The target is an aspartyl protease, an enzyme that cuts peptide bonds using aspartate side chains. The site spans several strands, their neighboring loops and a short helix, and the binder is an antibody Fv.

Target sequence: MGHKIVKAKIAGKGEREVDLLIDTGSTYTWIDKAILQAIGVERKAKHKFKTIEGKIVERDIGEAKIKVENKETSTITVFAEPEDAKVLGVYALEGLMLEFDPASGKLKPSEIALAV

Starting antibody: VH: QVQLLESGGKLVKPGGSLRLSCAASGFDFSFHGMIWIRQAPGKGLEWISYIGPPTGLKIYADSLMGRFTISRDNAKNSLYLQMNSLRTEDTAVYYCARARLRGFPGFISEEDGRHWGQGTLVTVSS VL: DIVMTQSPLSLPVTPGEPASISCRSSQSLVDFFGRNQLEWYLQKPGQSPQLLIYLASNRASGVPDRFSGSGSGTDFTLKISRVEAEDAGVYYCMQDFRKPLTFGGGTKVEIK

Backbone model:
């Protein structure tokens, strides 16, 4: 399947480098909860998700700074459980002004994301 | 319970300006993207603008870029649309909507509904 | 921009009979995980649109099981197995795959 893992730096009061799967099907960015806690990211709200089998699960969410390919933004992060995928979501890509090019398998600048 | 309430729609003359508001409650507003969508009388739905969280990216429909400005105030749980240089073609009911949350592999978001407000009518006429 | 084309534009239906609405996109709506980013909405007279179906085939909470969505890629169908009077209104498909979000032109379902 055409997917890409990229290196990102996640920052709160501290900073850590992580590997994230680019996932244009995920709204939020999902980071290992132990990493978010270690860098001091605050749990600000909870969000519920439903599995395909219909089970409801709940995850904490917060805000963190993320840096990818010398671009950075504040974005919404989910405190992921160990079994969760760790993904770079749509809100992060939008804030970084990046889009995924499936032909090259790389992130590229998105000029449409600059409308302020 | 998620609620969105638009306000500010009224009759304005061509060339005028108008600011629409959308009051949000029942969810964590600052964690959601927000959308303006309009519907001209007897016509279909047209996406106008998007603003990402928390104070993020603004995107506009090509035909409206430059005349409209989307903004948000997360402390007041409010979304805004500043409309300038209004034309008769801008006559419509304007809806705010919460952008849908997508899950990730193995999940469907529990907040799968794109909740819409009731709309506010803007009439641009001499 | 992704163009969404609906048919028919108008659909008169006798209560208790089935209805079927077609939606076609100018590009595939399948994401990298095989999910179709296609939604169906109903706008009843005097109301804002309400979500019926997301990801092409999943019913939103509270939507009766007489509504079903199917299709993949570029071709999608909404079916109502037995139309009821409260199902009257305009049905829209919408893609949430790429911005700008775009809607089909609508299908007006009328109860005869």
């Amino acid at each position: 399947m055409g997917h890409k893992i990229v290196k990102a730096k996640i920052a709160g009061k501290g900073e850590r480098e992580v590997d994230l799967l680019i996932d244009t099907g995920s709204t939020y960015t999902w980071i290992d909860k132990a990493i978010l806690q270690a860098i001091g990211v605050e749990r600000k709200a909870k969000h519920k998700f439903k599995t395909i089998e219909g089970k409801i699960v709940e995850r904490d969410i917060g805000e963190a700074k993320i840096k990818v390919e010398n671009k950075e933004t504040s974005t919404i992060t989910v405190f992921a459980e160990p079994e969760d995928a760790k993904v770079l979501g749509v809100y992060a890509l939008e804030g970084l002004m990046l889009e995924f090019d499936p032909a090259s398998g790389k992130l590229k600048p998105s000029e449409i994301a600059l409308a302020v | 319970q998620v609620q969105l309430l638009e306000s500010g729609g009224k009759l304005v003359k061509p060339g005028g300006s108008l600011r629409l508001s959308c009051a949000a409650s029942g969810f964590d507003f600052s964690f959601h993207g927000m959308i303006w969508i309009r519907q001209a009388p007897g016509k279909g739905l047209e996406w106008i603008s998007y603003i990402g969280p928390p104070t993020g990216l603004k995107i506009y429909a090509d035909s409206l870029m430059g005349r409209f400005t989307i903004s948000r105030d997360n402390a007041k749980n409010s979304l805004y649309l500043q409309m300038n240089s209004l034309r008769t073609e801008d006559t419509a009911v304007y809806y705010c909507a919460r952008a849908r949350l997508r899950g990730f592999p193995g999940f469907i978001s529990e907040e799968d509904g794109r909740h819409w407000g009731q709309g506010t009518l803007v009439t641009v006429s001499s | 921009d992704i163009v969404m084309t609906q048919s028919p534009l108008s659909l008169p239906v006798t209560p208790g009979e089935p209805a079927s609405i077609s939606c076609r996109s100018s590009q595939s709506l399948v994401d990298f995980f095989g999910r179709n980013q296609l939604e169906w909405y109903l706008q009843k007279p005097g109301q804002s649109p309400q979500l019926l179906i997301y990801l092409a085939s999943n019913r939103a909470s509270g939507v009766p099981d007489r509504f079903s969505g199917s299709g993949s890629g570029t071709d999608f169908t909404l079916k109502i197995s037995r139309v009821e009077a409260e199902d009257a209104g305009v049905y829209y498909c919408m893609q949430d795959f790429r911005k700008p979000l775009t809607f089909g032109g609508g299908t007006k379902v009328e109860i005869k």

Residues are numbered sequentially along each chain, not by an antibody scheme. Every structure and every outcome described here is computed, not measured. Each variant is compared with its parent, the best design so far.

## Heavy-chain 108

Heavy-chain Ile108, in CDR-H3, pairs its backbone with target Lys50. What does Ile108Leu do?

Predicted affinity is essentially unchanged, so the starting design remains the parent. Leucine keeps the pairing and touches target Ile52, but nearby hydrogen bonds to target His47 and Lys48 disappear, perhaps cancelling the gain.

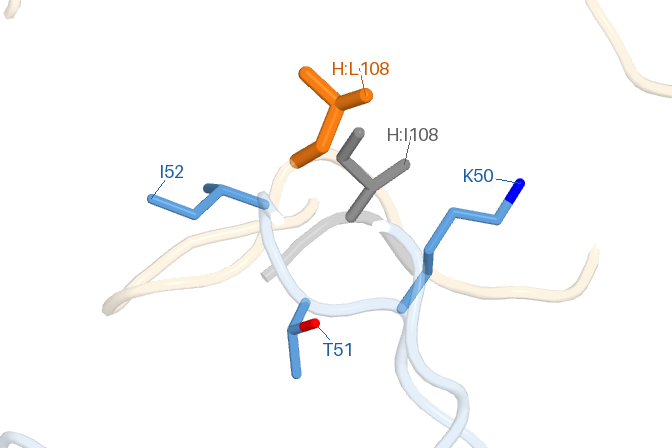
Heavy-chain Ile108Leu near target Lys50 and Ile52, with the old side chain gray, the new one orange and target residues blue. Here and below, any dashes link polar atoms that lie close in one sampled model; the discussion ignores those that don't recur across predictions.

## Heavy-chain 33, 57 and 110

Heavy-chain Gly33 hydrogen-bonds to target Tyr91, Leu57 touches target Glu94, and Glu110 pairs backbones with target Lys48. How do Gly33Phe, Leu57Phe and Glu110Gln fare together?

They come out behind in the prediction and are dropped. Both phenylalanines find packing, but positions 33 and 110 lose their backbone hydrogen bonds, a plausible cost that cannot be assigned to one mutation.

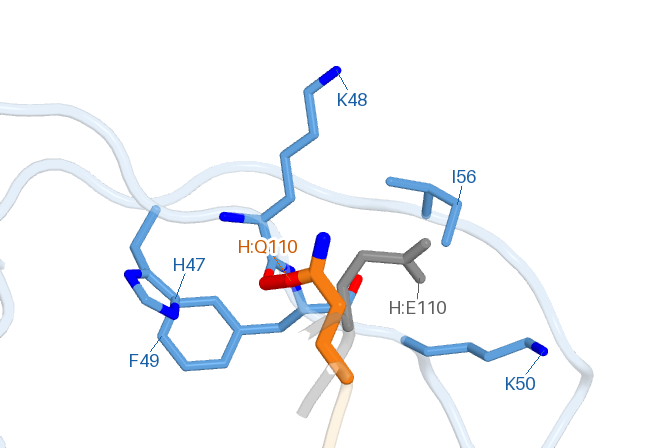
Heavy-chain Glu110Gln near target Lys48 and Phe49.

## Heavy-chain 104

What if Phe104Arg replaces the heavy-chain ring lying against target Trp30 and Ala85?

The prediction is level, and the parent stays. Arginine keeps both contacts and adds a salt bridge to target Asp84, while hydrogen bonds to target His47 and Lys48 vanish. An aromatic ring seems unnecessary here.

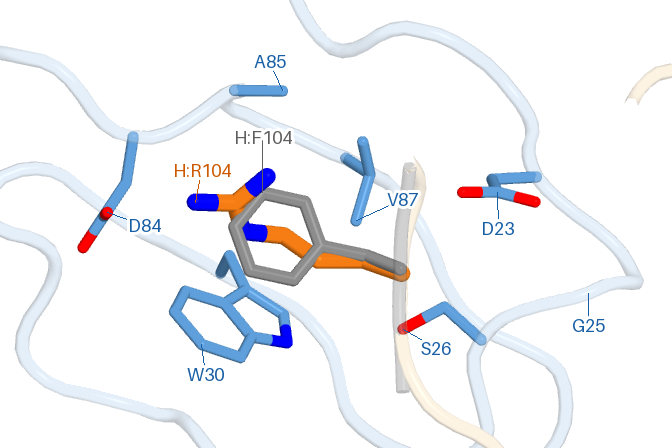
Heavy-chain Phe104Arg among target Trp30, Asp84 and Ala85.

## Heavy-chain 33

Heavy-chain Gly33 meets target Tyr91 through its backbone. What happens with Gly33Tyr alone?

Predicted affinity holds steady, and glycine stays. Tyrosine preserves that bond, packs against Tyr91 and hydrogen-bonds to target Glu94. However, heavy-chain Tyr50 loses Glu94, so one partner may simply replace another.

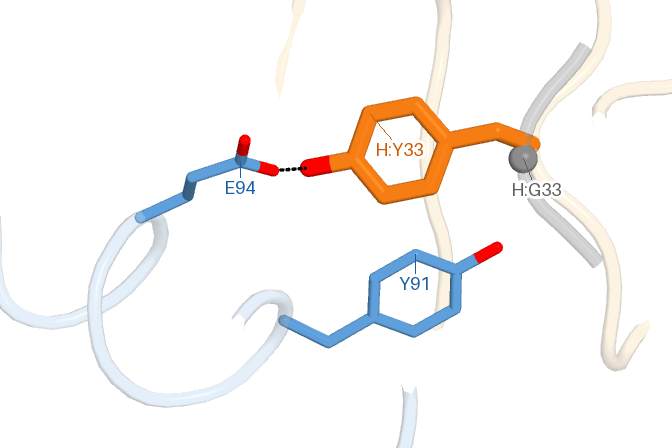
Heavy-chain Gly33Tyr beside target Tyr91 and Glu94.

## Heavy-chain 101 and 104

Heavy-chain Leu101 rests against target Thr27, Tyr28 and His47, and Phe104 against target Trp30 and Ala85. What comes of Leu101Asn with Phe104Leu?

The variant ties with the parent in the prediction and is set aside. Asparagine adds hydrogen bonds to Tyr28 and His47, and leucine also reaches target Asp84 and Val87. The loss of backbone pairing with target Lys48 may offset these gains.

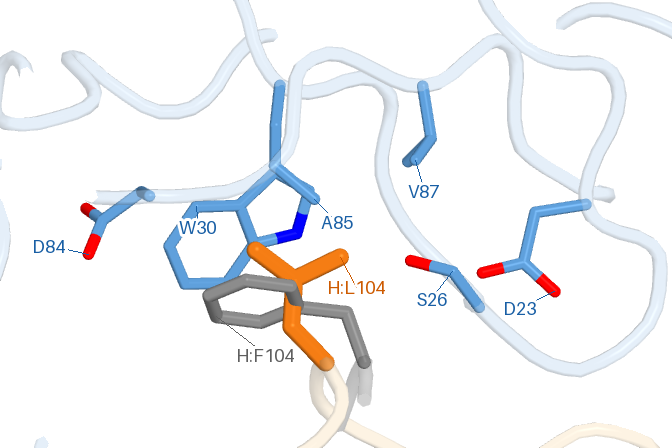
Heavy-chain Phe104Leu near target Trp30, Ala85 and Val87.

## Heavy-chain 101 and 102, light-chain 31

Heavy-chain Leu101 touches target Thr27, Tyr28 and His47, heavy-chain Arg102 bonds to Thr27 through its backbone, and light-chain Asp31 grazes target Gly25. What follows from Leu101Ala, Arg102Ser and Asp31Leu?

Predicted affinity is lower, and none is kept. Serine adds hydrogen bonds and the new leucine meets target Thr24 and Gly25, but alanine misses His47 and heavy-chain Phe104 leaves target Trp30. Lost packing may outweigh the additions.

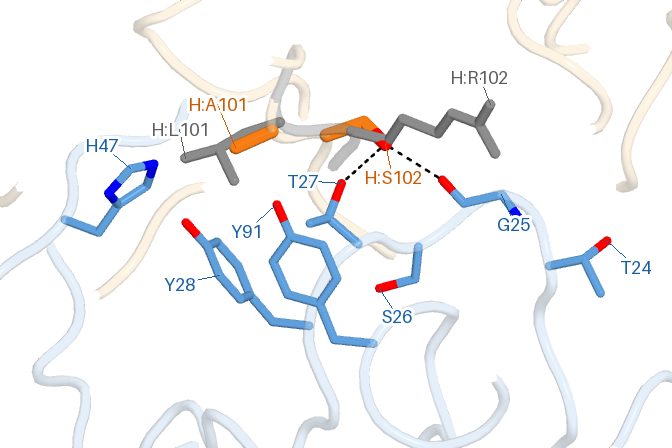
Heavy-chain Arg102Ser and Leu101Ala near target Thr27, Tyr28 and His47.

## Heavy-chain 109

Heavy-chain Ser109 hydrogen-bonds to target His47. How does Ser109Phe compare?

The prediction shows no real difference, so serine stays. The ring lies against His47 and target Phe49, apparently an even trade of a polar bond for aromatic packing.

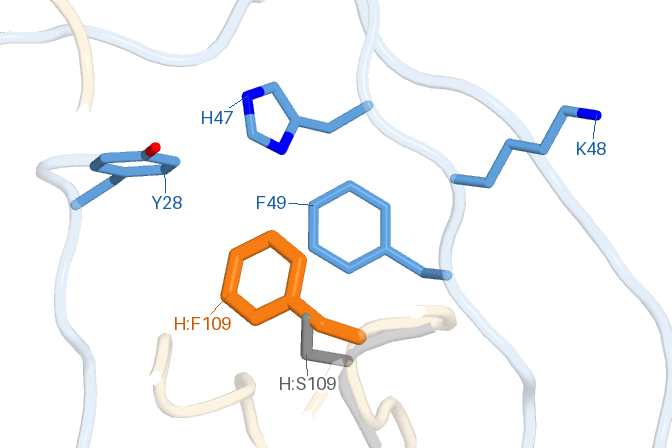
Heavy-chain Ser109Phe beside target His47 and Phe49.

## Heavy-chain 53

In CDR-H2, heavy-chain Pro53 sits against target Ile76 and Tyr91. What does Pro53Glu change?

Predicted affinity is about the same, and proline is retained. Glutamate only brushes these residues, suggesting that proline's close packing is dispensable.

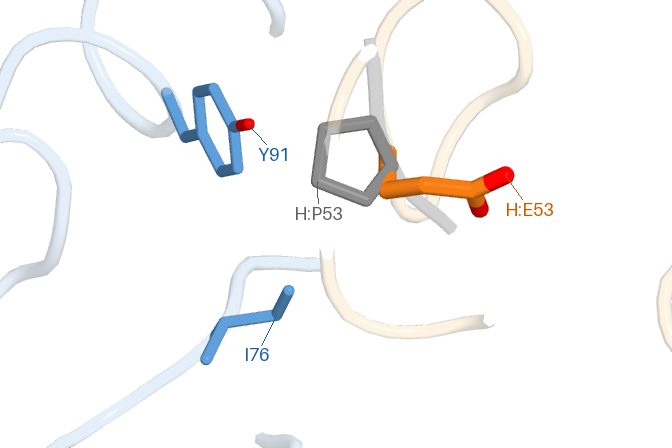
Heavy-chain Pro53Glu near target Ile76 and Tyr91.

## Heavy-chain 53 again

And what if Pro53Trp puts tryptophan at that heavy-chain contact with target Ile76 and Tyr91?

It comes out far behind in the prediction and is discarded. The complex has no reliable modelled arrangement, so new contacts cannot be read. Since flexible glutamate is tolerated, the rigid double ring may just be too bulky.

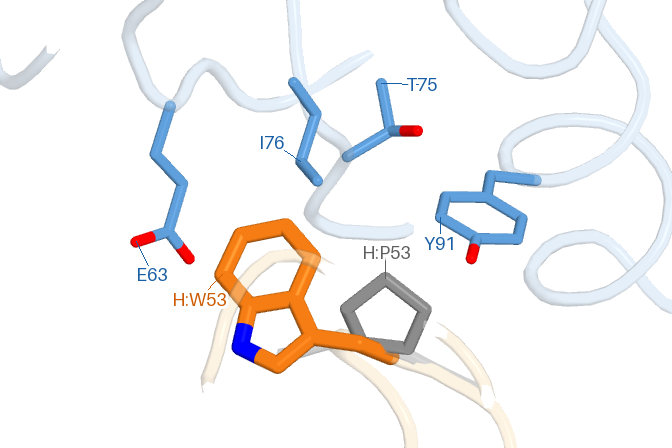
Heavy-chain Pro53Trp with target Ile76 and Tyr91.

## Heavy-chain 52

Heavy-chain Gly52 has no consistent contact with the target. What is the effect of Gly52Asn?

Predicted affinity is higher, and this variant becomes the parent. Asparagine hydrogen-bonds to target Glu94 and the backbone of target Tyr91. Its amide probably helps by giving the helix a polar partner where glycine offers no side chain.

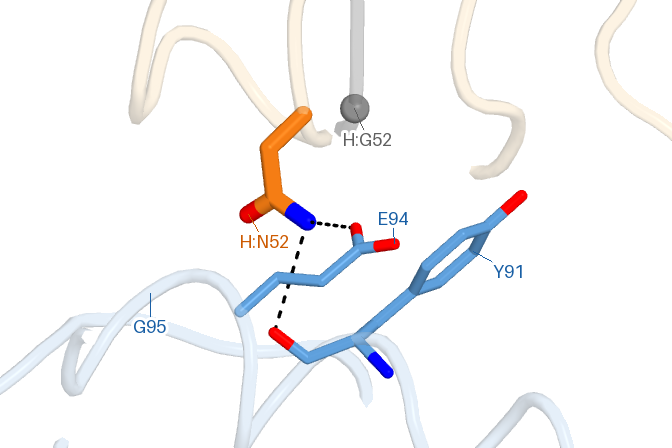
Heavy-chain Gly52Asn beside target Tyr91 and Glu94.

## Heavy-chain 52, light-chain 35 and 98

Heavy-chain Asn52 bonds to target Tyr91 and Glu94. Light-chain Arg35 forms a salt bridge with target Asp23, and light-chain Arg98 skims target Ile112. Where do Asn52Gln, Arg35Tyr and Arg98Tyr lead?

They draw level in the prediction, leaving the parent in place. Glutamine still bonds to Glu94, so either amide seems workable. Tyr35 exchanges the salt bridge for packing against target Ile52, and Tyr98 finds no lasting partner.

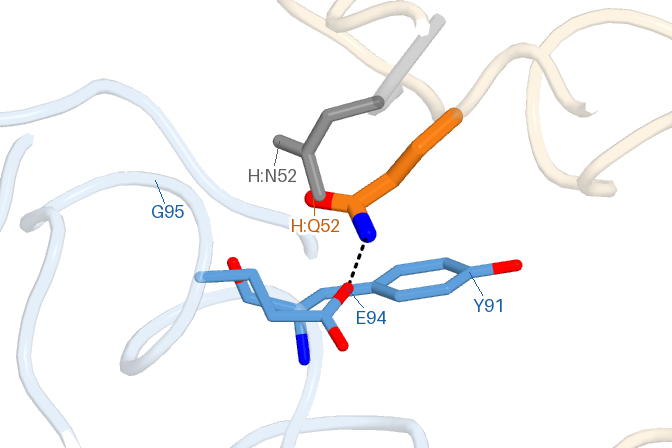
Heavy-chain Asn52Gln near target Tyr91 and Glu94.

## Heavy-chain 57, light-chain 32

Heavy-chain Leu57 touches target Glu94 and Met97, while light-chain Phe32 covers target Gly2, His3, Phe100 and Pro102. How do Leu57Tyr and Phe32Leu perform?

The pair comes out behind in the prediction and is not kept. Tyrosine retains only Glu94. Leucine gains a backbone hydrogen bond to His3 but packs only against Phe100. Reduced nonpolar contact at either position could be responsible.

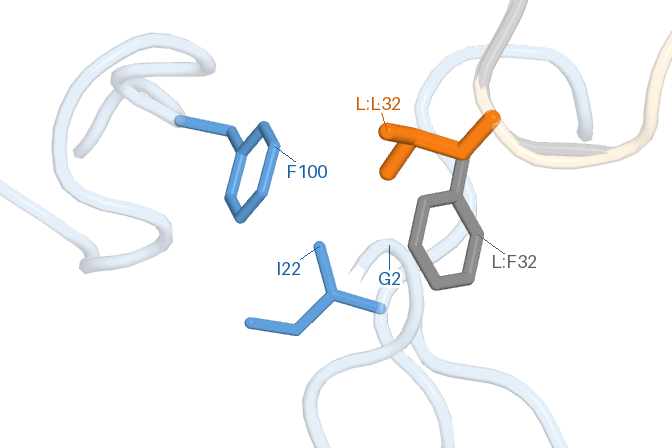
Light-chain Phe32Leu near target Gly2 and Phe100, with the old binder laid onto the new pose.

## Heavy-chain 102 and 104

In this parent, heavy-chain Arg102 contacts target Thr27 and Val90, and Phe104 contacts target Tyr28, Trp30 and Phe49. What about Arg102Lys with Phe104Asn?

This variant comes out ahead in the prediction and takes over as parent. Lysine lies along target Gly25 and Ser26 and pairs backbones with Thr27. Asparagine packs against Trp30 and target Val87 and hydrogen-bonds to the backbone of target Ala85. Heavy-chain Gly106 also gains backbone pairing with target Ile52. CDR-H3 seems better seated, though neither mutation is tested alone.

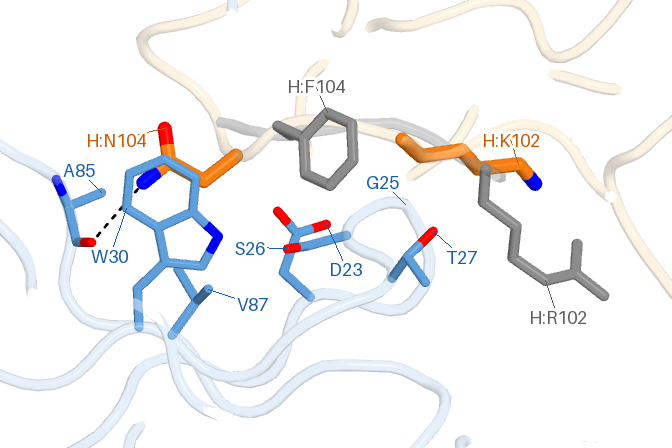
Heavy-chain Phe104Asn and Arg102Lys near target Thr27, Trp30 and Ala85.

## Heavy-chain 104 and 108

Heavy-chain Asn104 now bonds to target Ala85, and Ile108 pairs with target Lys50 and touches target Ile52. What do Asn104Leu and Ile108Tyr bring?

Predicted affinity is lower, so both are dropped. Both backbone-directed bonds disappear. Tyrosine bonds to target Arg59 and Asp84 and takes over target Trp30 and Phe49 from heavy-chain Phe107. Leucine at 104 was tolerated in an earlier parent, so the cost may lie in a rearranged loop or in giving up asparagine's bond.

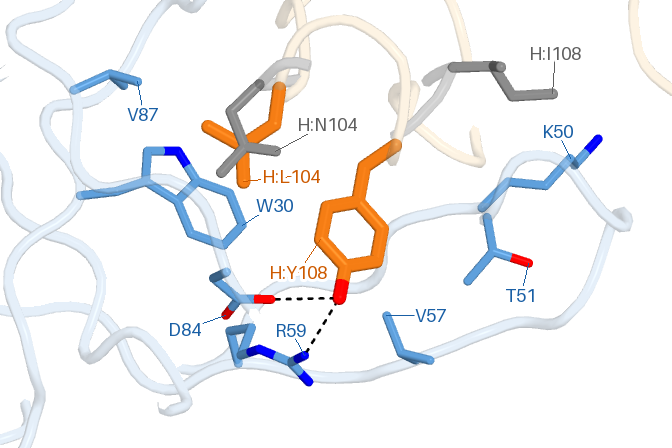
Heavy-chain Asn104Leu and Ile108Tyr near target Trp30, Lys50, Arg59 and Asp84.

## Heavy-chain 33 and 99, light-chain 32

Heavy-chain Gly33 bonds to target Tyr91, heavy-chain Ala99 has no regular target contact, and light-chain Phe32 touches target Met1, Phe100 and Pro102. What results from Gly33Ala, Ala99Glu and Phe32Tyr?

Predicted affinity is higher, and all three are kept. Alanine preserves the backbone bond and adds packing against Tyr91. Tyrosine packs against target His3, Lys4 and Phe100, with a backbone hydrogen bond to His3. Either could help, while contacts reveal no role for Glu99, which stays off the target.

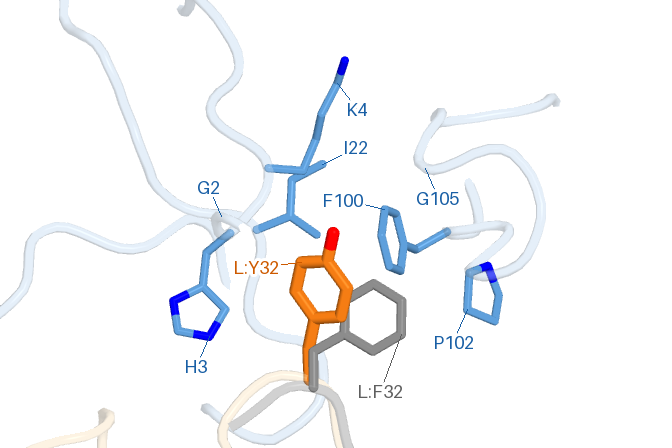
Light-chain Phe32Tyr near target His3, Lys4 and Phe100.

## What the predictions favor

This last variant is the best overall, far ahead of the start in the prediction and with a confidently modelled interface. It carries heavy-chain Gly33Ala, Gly52Asn, Ala99Glu, Arg102Lys and Phe104Asn, plus light-chain Phe32Tyr.

Final antibody: VH: QVQLLESGGKLVKPGGSLRLSCAASGFDFSFHAMIWIRQAPGKGLEWISYINPPTGLKIYADSLMGRFTISRDNAKNSLYLQMNSLRTEDTAVYYCARERLKGNPGFISEEDGRHWGQGTLVTVSS VL: DIVMTQSPLSLPVTPGEPASISCRSSQSLVDYFGRNQLEWYLQKPGQSPQLLIYLASNRASGVPDRFSGSGSGTDFTLKISRVEAEDAGVYYCMQDFRKPLTFGGGTKVEIK

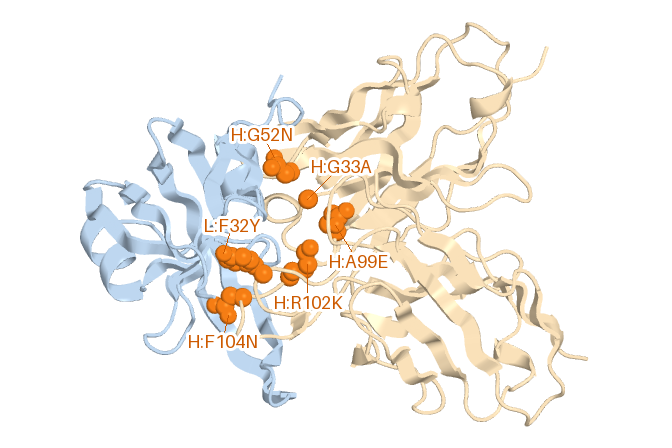
The final complex, with the target pale blue, the binder pale orange and side chains that differ from the start as orange spheres.

At target Tyr91 and Glu94, the predictions favor an amide at heavy-chain 52, the only gain traced to a single mutation. Heavy-chain Tyr50 and light-chain Lys99 also engage Glu94, and alanine at heavy-chain 33 retains the backbone bond to Tyr91.

They also favor a CDR-H3 whose backbone pairs with target Thr27, Lys50 and Ile52. The best combination has heavy-chain Lys102, a small polar Asn104 reaching target Ala85, and aromatic Phe107 against target Trp30 and Phe49. Heavy-chain Phe31 supplies a ring against target Ile61 and Ile76, and light-chain Tyr32 another against target His3 and Phe100.

The clearest thing to avoid is tryptophan at heavy-chain 53. Aromatics at heavy-chain 57 or 108, and shrinking heavy-chain 101 to alanine or light-chain 32 to leucine, are also suspect, though seen only in combinations. New contacts that displace existing ones often bring no predicted gain.